# Minibinder mutations at the YqfC interface

The target is sporulation protein YqfC from Eubacteriales.

Target sequence: MTELLYEIQMHTLIGIKYGSMYAKILDDEVKGIMNLMKQSTSFYGKINKNGDCEIQGQIISLTKTIPYQAIGKIKKETVELDMHTNQGEFHIAGKGTQNEKILQLYC

Starting binder sequence: MSISEAAEKLVEIVKKAKKDPSLQLRMVLEEYVKEAVYGVTEEEFEEIGRQALKKLSKKQRKTFRKKFKEIVKDLLEVIEKLKKLQ

Here is the predicted structure of the unmutated complex.
Amino acid sequence: MTELLYEIQMHTLIGIKYGSMYAKILDDEVKGIMNLMKQSTSFYGKINKNGDCEIQGQIISLTKTIPYQAIGKIKKETVELDMHTNQGEFHIAGKGTQNEKILQLYC
Amino acid sequence: MSISEAAEKLVEIVKKAKKDPSLQLRMVLEEYVKEAVYGVTEEEFEEIGRQALKKLSKKQRKTFRKKFKEIVKDLLEVIEKLKKLQ
Repeated sequence: MTELLYEIQMHTLIGIKYGSMYAKILDDEVKGIMNLMKQSTSFYGKINKNGDCEIQGQIISLTKTIPYQAIGKIKKETVELDMHTNQGEFHIAGKGTQNEKILQLYC
Repeated sequence: MSISEAAEKLVEIVKKAKKDPSLQLRMVLEEYVKEAVYGVTEEEFEEIGRQALKKLSKKQRKTFRKKFKEIVKDLLEVIEKLKKLQ
């Protein structure tokens, strides 16, 4: 079982939203928590040995909860995800971290 | 965020979007409402929309109006529900 922690950026058309992400990998399964826009949401999906993944979760906002599917790579040092919804898409990029302040959000 | 800044962000999203801009438009208006601590009136939303429409093409205006109305309706419902809790 591998536990990974990231500082992430969600790229929008008018700027970047900052957050963090926690992932647990066991065999071909990945699950975790993403913190974006002051909301904490879970995700789950599949991952291979090269870090190629397909995950699903939700975006929770003030007025909507919108399901997404994301495809990309989750690796020790980096994460790259293309997040797709029926109302838009975003790119998420992140870097691995061992920052204790961020770790506390998930422990 | 001011009314003019919100309108400019909405216009930028409409002009840059390759696909459905709905969620990003929603995010801007939600941010505006949060920064104003939910003290946003229907008239204020109308002024944001009016300023954005001035900078959009005829084709962009039709799509924008539909999406903007839907988002504003949702936000006004949230604001109204919060008033009832007080």

All structures and outcomes described here are computed predictions, and none has been measured in an experiment.

## The binder's first loop and helix 2

The first round mutates binder Asp20 to glutamine (Asp20Gln), and predicted binding is reduced. From the loop after helix 1, the aspartate rests against target Gln87, whereas the longer, neutral glutamine only grazes target Gln87 and Gly88. That looser fit may account for the loss. The starting sequence remains the working design.

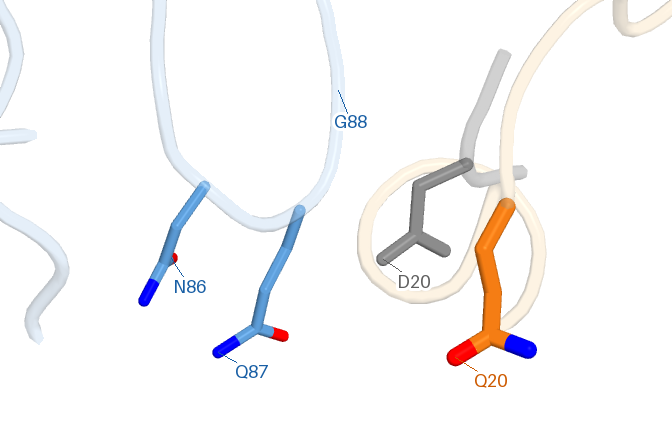
Asp20Gln beside target Asn86, Gln87 and Gly88, with the old side chain in gray, the new one in orange and target residues in blue. Throughout, dashed lines are the polar contacts of just the one model drawn; some don't hold up in repeat predictions, and the text doesn't count them.

Glu30Asp, in helix 2, leaves predicted binding essentially unchanged. Glutamate hydrogen-bonds to the side chains of target Ser61 and Thr63 and to the backbone of Leu62 and Thr63. The shorter aspartate reaches only Leu62, still bonding to its backbone, while several contacts shift elsewhere. A carboxylate that can accept a backbone hydrogen bond may be enough here. The working design keeps Glu30.

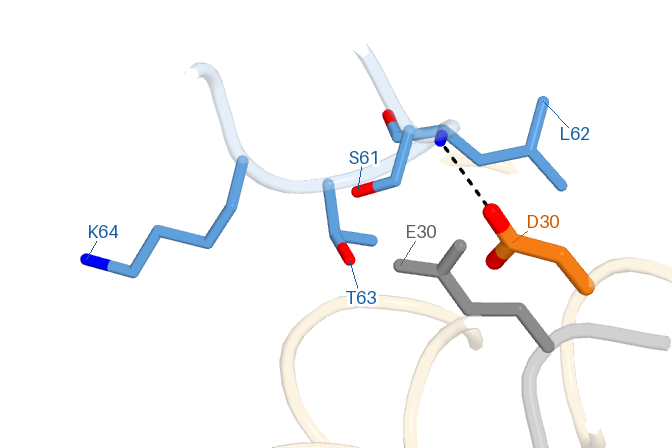
Glu30Asp with target Ser61, Leu62, Thr63 and Lys64.

Leu23Trp, near the start of helix 2, is predicted to impair binding. Leucine sits against target Ile66, Gln87 and Phe90, and tryptophan extends that reach to Ile59, Ser61 and Lys64. However, binder Met27 loses target Phe90, and binder Lys16 loses its hydrogen bond to the target Leu13 backbone. The bulky ring seems to fit at the expense of other contacts.

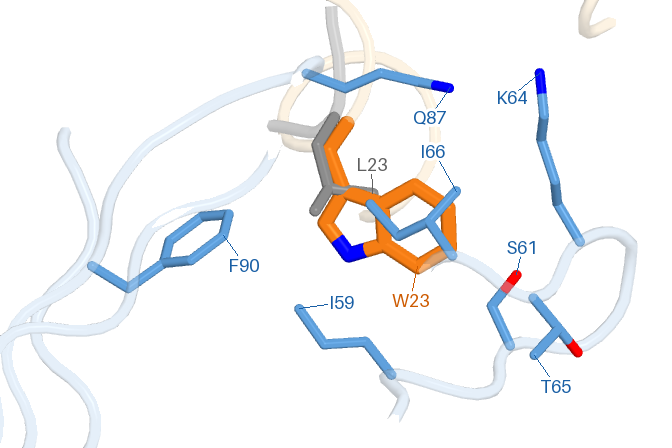
Leu23Trp among target Ile59, Ser61, Lys64, Ile66, Gln87 and Phe90.

With Ala17Met, in the first loop, predicted affinity decreases. Methionine lies against target Leu13, which alanine hardly reaches, but binder Gln24 stops packing there and binder Lys16 loses its bond to that residue's backbone. Binder Glu12 also parts from target Ile14. The added bulk may crowd a surface that its neighbors already cover.

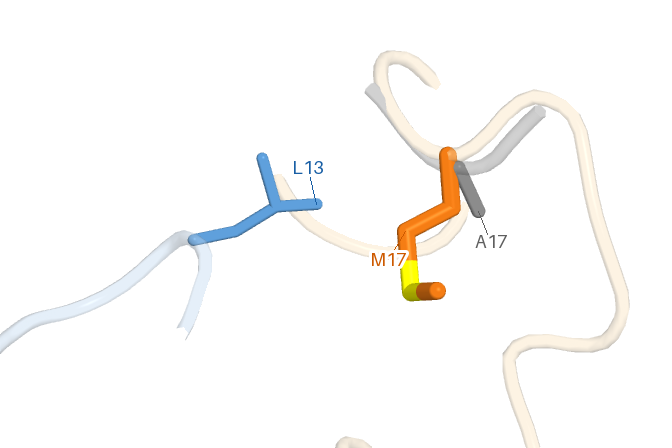
Ala17Met next to target Leu13.

Glu30Val is computed to be strongly unfavorable. Valine still touches target Leu62, but its side chain cannot make glutamate's hydrogen bonds to the loop from Ser61 to Thr63. Binder Arg26 switches from target Thr63 to Ser61, and binder Lys34 and Asp74 lose their contacts with the loop. Nonpolar contact appears to be a poor substitute for those hydrogen bonds.

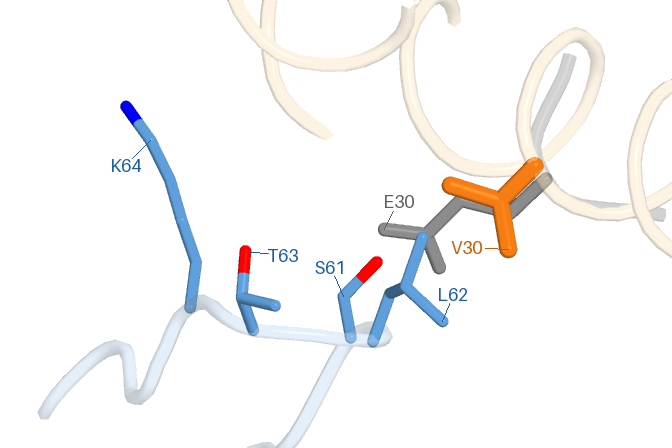
Glu30Val facing the target loop from Ser61 to Lys64.

## Around target Gln87 and Phe90

Pro21Tyr, in the loop just before helix 2, is predicted to improve binding. Neither residue does more than brush target Gln87, but neighboring binder Ser22 gains a backbone-to-backbone hydrogen bond with it. The benefit may therefore come from how the local backbone settles, more than from any direct contact by the ring. Tyr21 enters the working design.

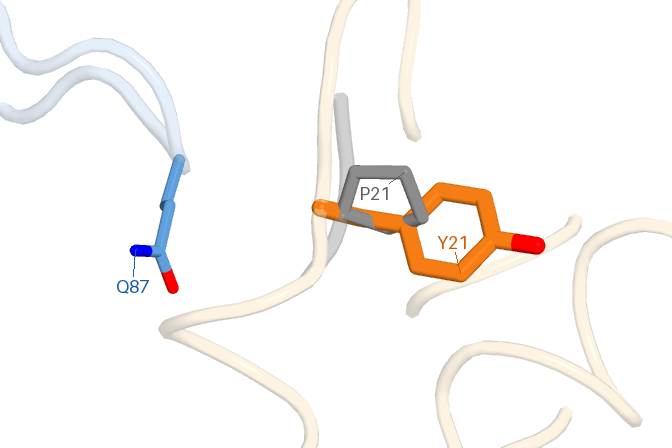
Pro21Tyr near target Gln87.

The next round tries Tyr21Thr, and predicted binding is reduced. Threonine makes only glancing contact with target Gln87, as tyrosine does, and equally faint contact with target Leu13. The contacts do not explain the difference, though the result suggests that removing proline is not the whole reason for tyrosine's advantage. Tyr21 stays.

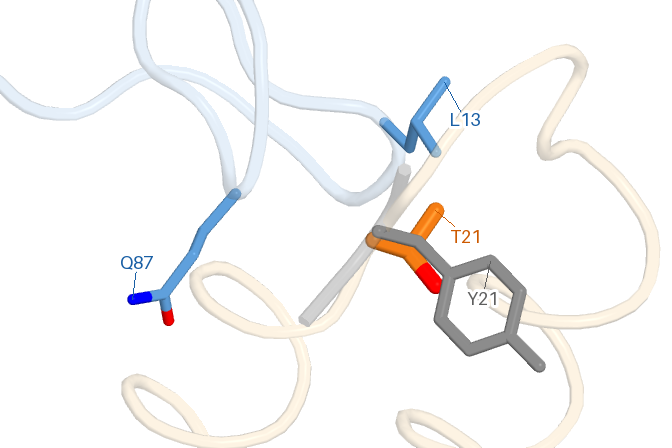
Tyr21Thr with target Leu13 and Gln87.

Leu23Ile is computed to be about neutral. Isoleucine keeps the contacts with target Ile66, Gln87 and Phe90, preserves the backbone hydrogen bond to Gln87, and also touches Gly88. This largely hydrophobic patch seems to accept either branching pattern in an aliphatic side chain of this size. Leu23 is retained.

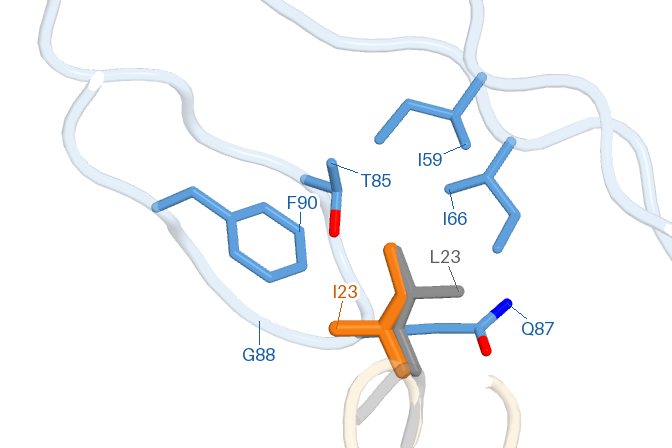
Leu23Ile among target Ile59, Ile66, Gln87, Gly88 and Phe90.

Predicted affinity decreases sharply with Leu23Asp. Aspartate forms a salt bridge with target Lys64 and a hydrogen bond to Thr85, but it gives up contact with Phe90. The new polar interactions probably cannot repay the cost of stripping water from a charge beside target Ile66 and losing leucine's hydrophobic packing.

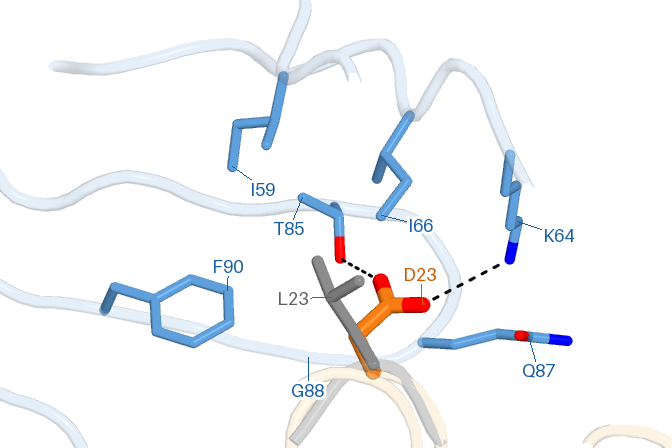
Leu23Asp with target Lys64, Ile66, Thr85, Gln87 and Phe90.

## The target loops at Leu62 and Leu13

Leu75Gln, in helix 4, is predicted to impair binding severely. Both side chains touch target Thr63, but with glutamine, binder Lys34 and Tyr38 lose target Leu62, and Lys34 ends up near the like charge of target Lys38. Binder Gln24 also loses target Thr12. Leucine may help hold the binder's helices in position, a role that a polar side chain would fill poorly.

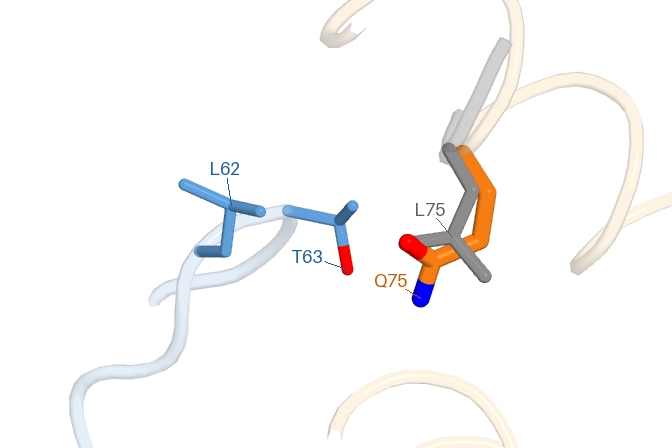
Leu75Gln beside target Leu62 and Thr63.

The Glu30Met variant is predicted to bind much more weakly. It cannot be placed reliably on the target, so its contacts are unknown. Methionine has roughly glutamate's length but lacks the carboxylate that bonds to target Ser61, Leu62 and Thr63, which suggests that reach alone is insufficient.

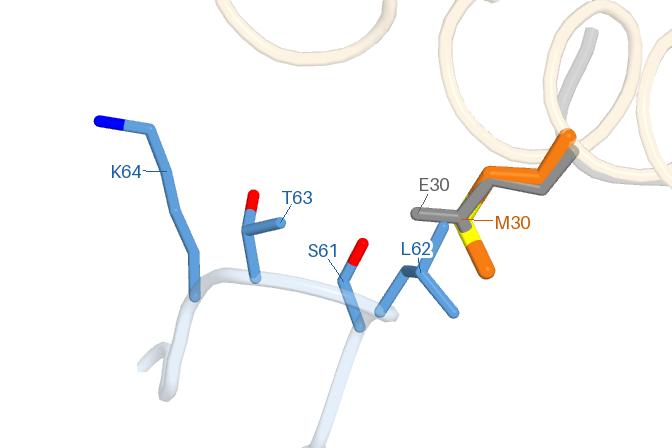
Glu30Met with target Ser61, Leu62, Thr63 and Lys64.

Ile13Leu, in binder helix 1, is computed to be unfavorable. Either isomer lies against target Leu13 and Ile14, but with leucine, binder Lys9 loses target Ile14 and binder Lys19 no longer packs against target Glu89. Since hydrophobicity hardly changes, side-chain shape probably affects how this helix sits.

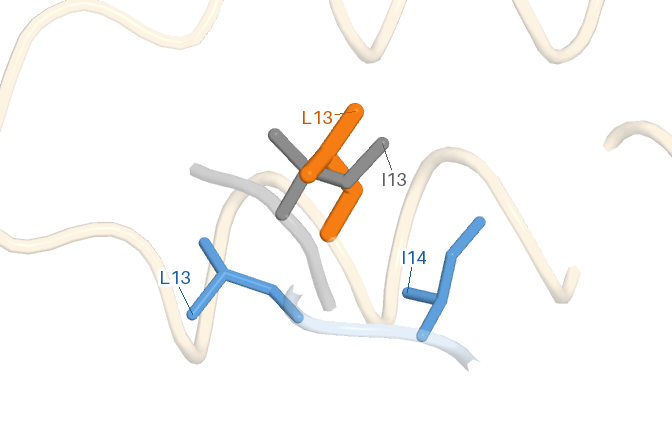
Binder mutation Ile13Leu opposite target Leu13 and Ile14.

With Glu30Lys, predicted binding is greatly reduced, and no dependable model of the complex emerges. Lysine puts a positively charged hydrogen-bond donor where glutamate accepts bonds from the target loop at Ser61 to Thr63, close to target Lys64. Together with the aspartate, valine and methionine results, this points to a need for an acidic residue.

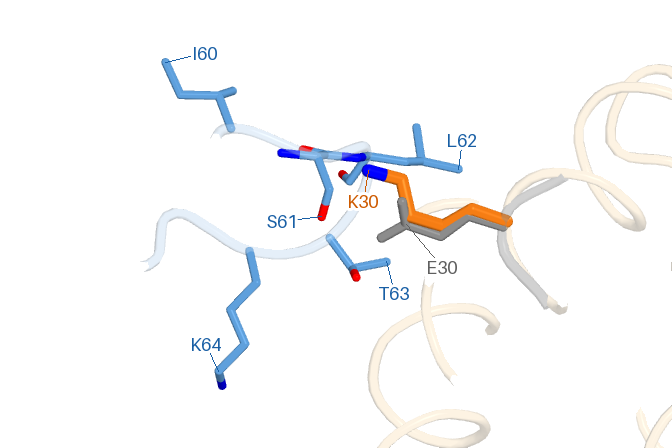
Glu30Lys overlaid on the earlier design's pose, with target residues Ile60 to Lys64.

## Between target Gln87 and Leu13

Asp20Pro leaves predicted affinity about where it was. Proline rests against target Gln87 as aspartate does, although binder Ser22 stops packing on that residue. The negative charge thus appears dispensable. Given the earlier glutamine result, a compact residue that stays against Gln87 may be what suits this position. Asp20 remains in the working design.

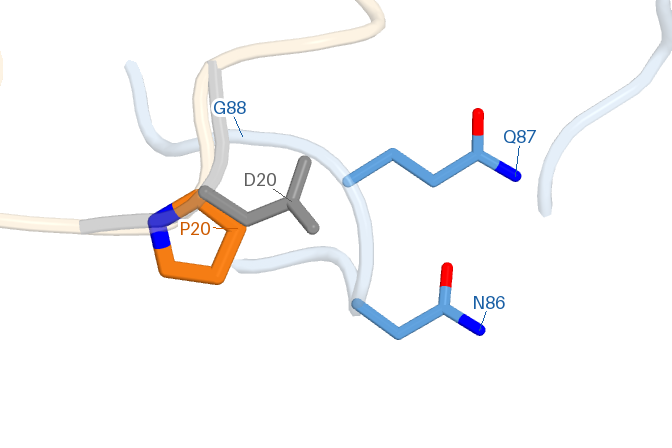
Asp20Pro alongside target Asn86, Gln87 and Gly88.

Leu23Tyr gives a design predicted to bind more weakly. Tyrosine keeps leucine's partners, adds target Ile59 and Lys64, and hydrogen-bonds to Ser61 and the Lys64 backbone. These extra contacts do not explain the decline. As with tryptophan, a large aromatic ring may fit this patch less comfortably than a medium aliphatic side chain.

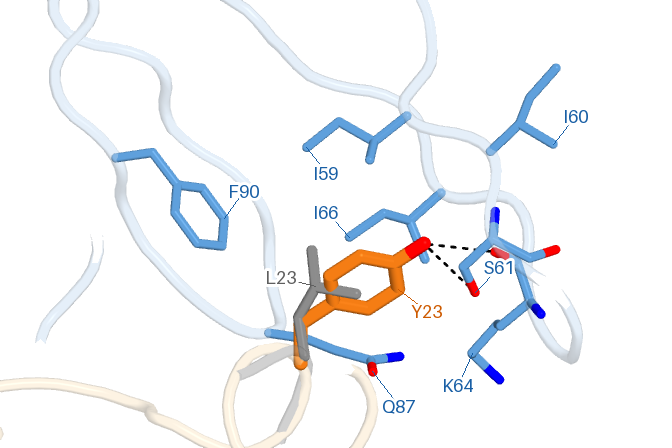
Leu23Tyr among target Ile59, Ser61, Lys64, Ile66, Gln87 and Phe90.

With Gln24His, in helix 2, predicted affinity increases. Histidine preserves glutamine's packing against target Thr12, Leu13 and Phe90 and its hydrogen bond to the Leu13 backbone, and adds a bond to the Glu89 backbone. Binder Leu23 also gains target Ile59, and binder Val28 gains target Ile14. The rigid ring, with its two nitrogens, plausibly ties two stretches of target backbone together. His24 joins Tyr21 in the working design.

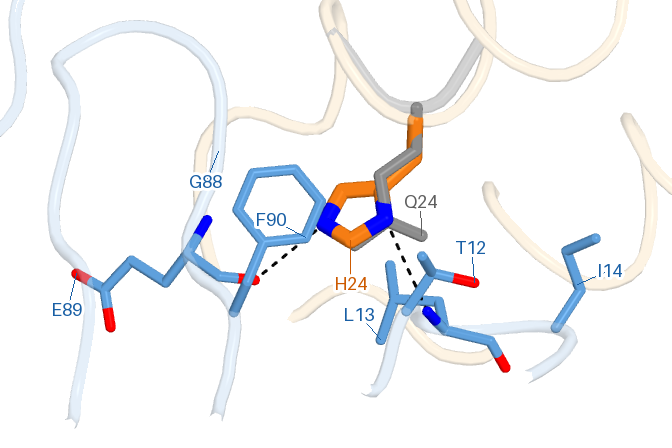
Gln24His with target Thr12, Leu13, Ile14, Glu89 and Phe90.

## Target Leu13 and Ile14

Binder mutation Ile13Gln is predicted to impair binding greatly. Isoleucine covers the hydrophobic side chains of target Leu13 and Ile14, while the glutamine variant's position on the target is too uncertain to assign contacts. A polar amide is probably a poor partner for this pair, at a site where even leucine falls short.

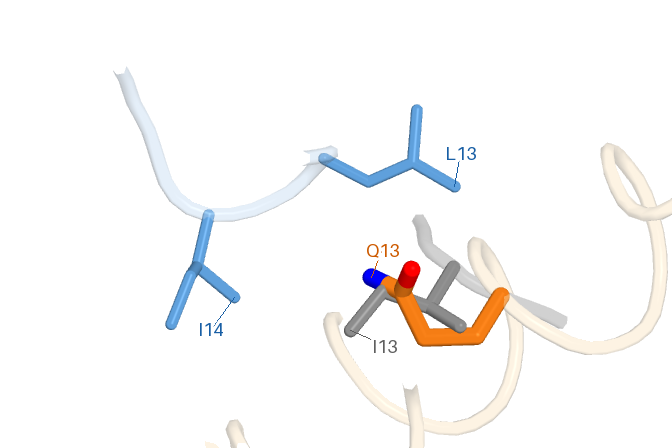
Binder mutation Ile13Gln with target Leu13 and Ile14.

Ala17Val is computed to be highly unfavorable. Like alanine, valine scarcely meets target Leu13. Binder Glu12 loses target Ile14, Lys16 loses its bond to the target Leu13 backbone, and Lys19 stops packing against target Glu89, while binder Asp20 and His24 gain contacts with target Gly88. As with methionine, extra bulk may shift the loop and the end of helix 1.

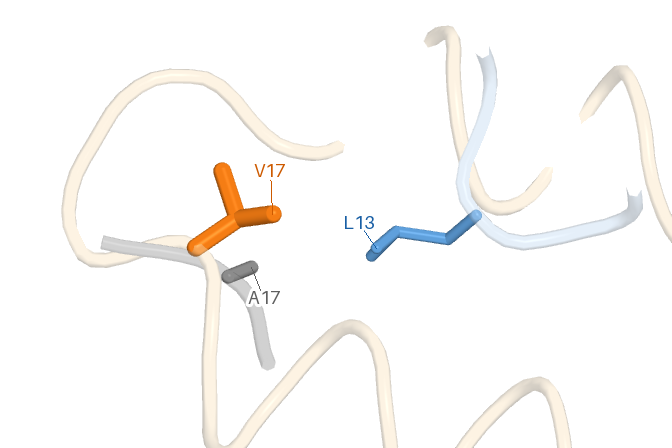
Ala17Val near target Leu13.

## Target Thr63 and Lys64

Predicted binding is reduced by Arg26Met, in helix 2. Arginine hydrogen-bonds to target Thr63 and lies against Lys64 despite their like charges. Methionine removes that pairing and settles against target Ser61 and Ile66, but the Thr63 bond disappears, as does binder Glu30's bond to the Thr63 backbone. Those hydrogen bonds may be worth more than the relief from repulsion. Arg26 stays.

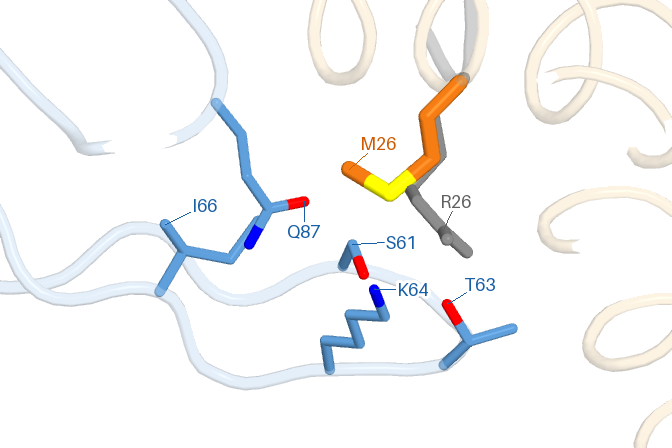
Arg26Met with target Ser61, Thr63, Lys64, Ile66 and Gln87.

## The whole interface

The best design carries Pro21Tyr and Gln24His. It is predicted to bind more tightly than the starting design, and its interface is modelled with confidence.

Final binder sequence: MSISEAAEKLVEIVKKAKKDYSLHLRMVLEEYVKEAVYGVTEEEFEEIGRQALKKLSKKQRKTFRKKFKEIVKDLLEVIEKLKKLQ

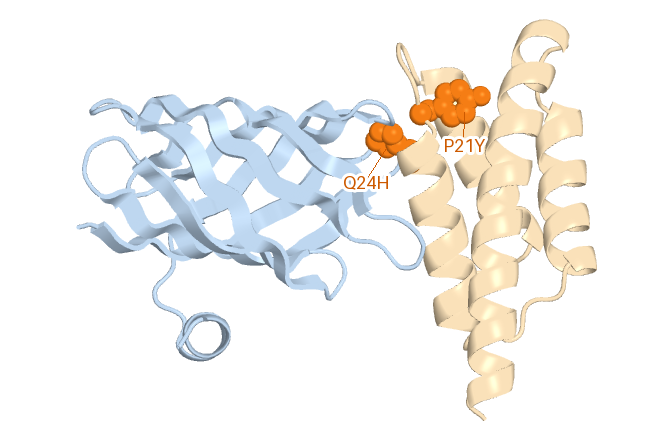
The final complex, with the target in pale blue, the binder in pale orange and the side chains that differ from the start as orange spheres.

The predictions favor closely fitted aliphatic side chains on two hydrophobic patches of YqfC. Against target Leu13 and Ile14, binder position 13 does best with isoleucine among the residues tried. Against target Ile66 and Phe90, position 23 takes leucine or isoleucine. Between the patches, histidine at position 24 links the backbones of target Leu13 and Glu89. Tyrosine is preferred to proline or threonine at position 21, apparently through an indirect effect.

At the target loop from Ser61 to Thr63, the predictions favor a carboxylate at binder position 30, from either glutamate or aspartate. They also favor keeping binder Arg26 as a hydrogen-bond donor and Leu75 as a nonpolar support beside target Thr63.

The largest predicted losses come from removing the acid at position 30, placing glutamine at 13 or 75 or aspartate at 23, and putting valine at 17. Position 17 is best left as alanine, position 20 kept compact, and position 23 kept free of large aromatic rings. Extra contacts alone are a poor guide on this target, since several larger side chains touch more of it yet lower predicted affinity.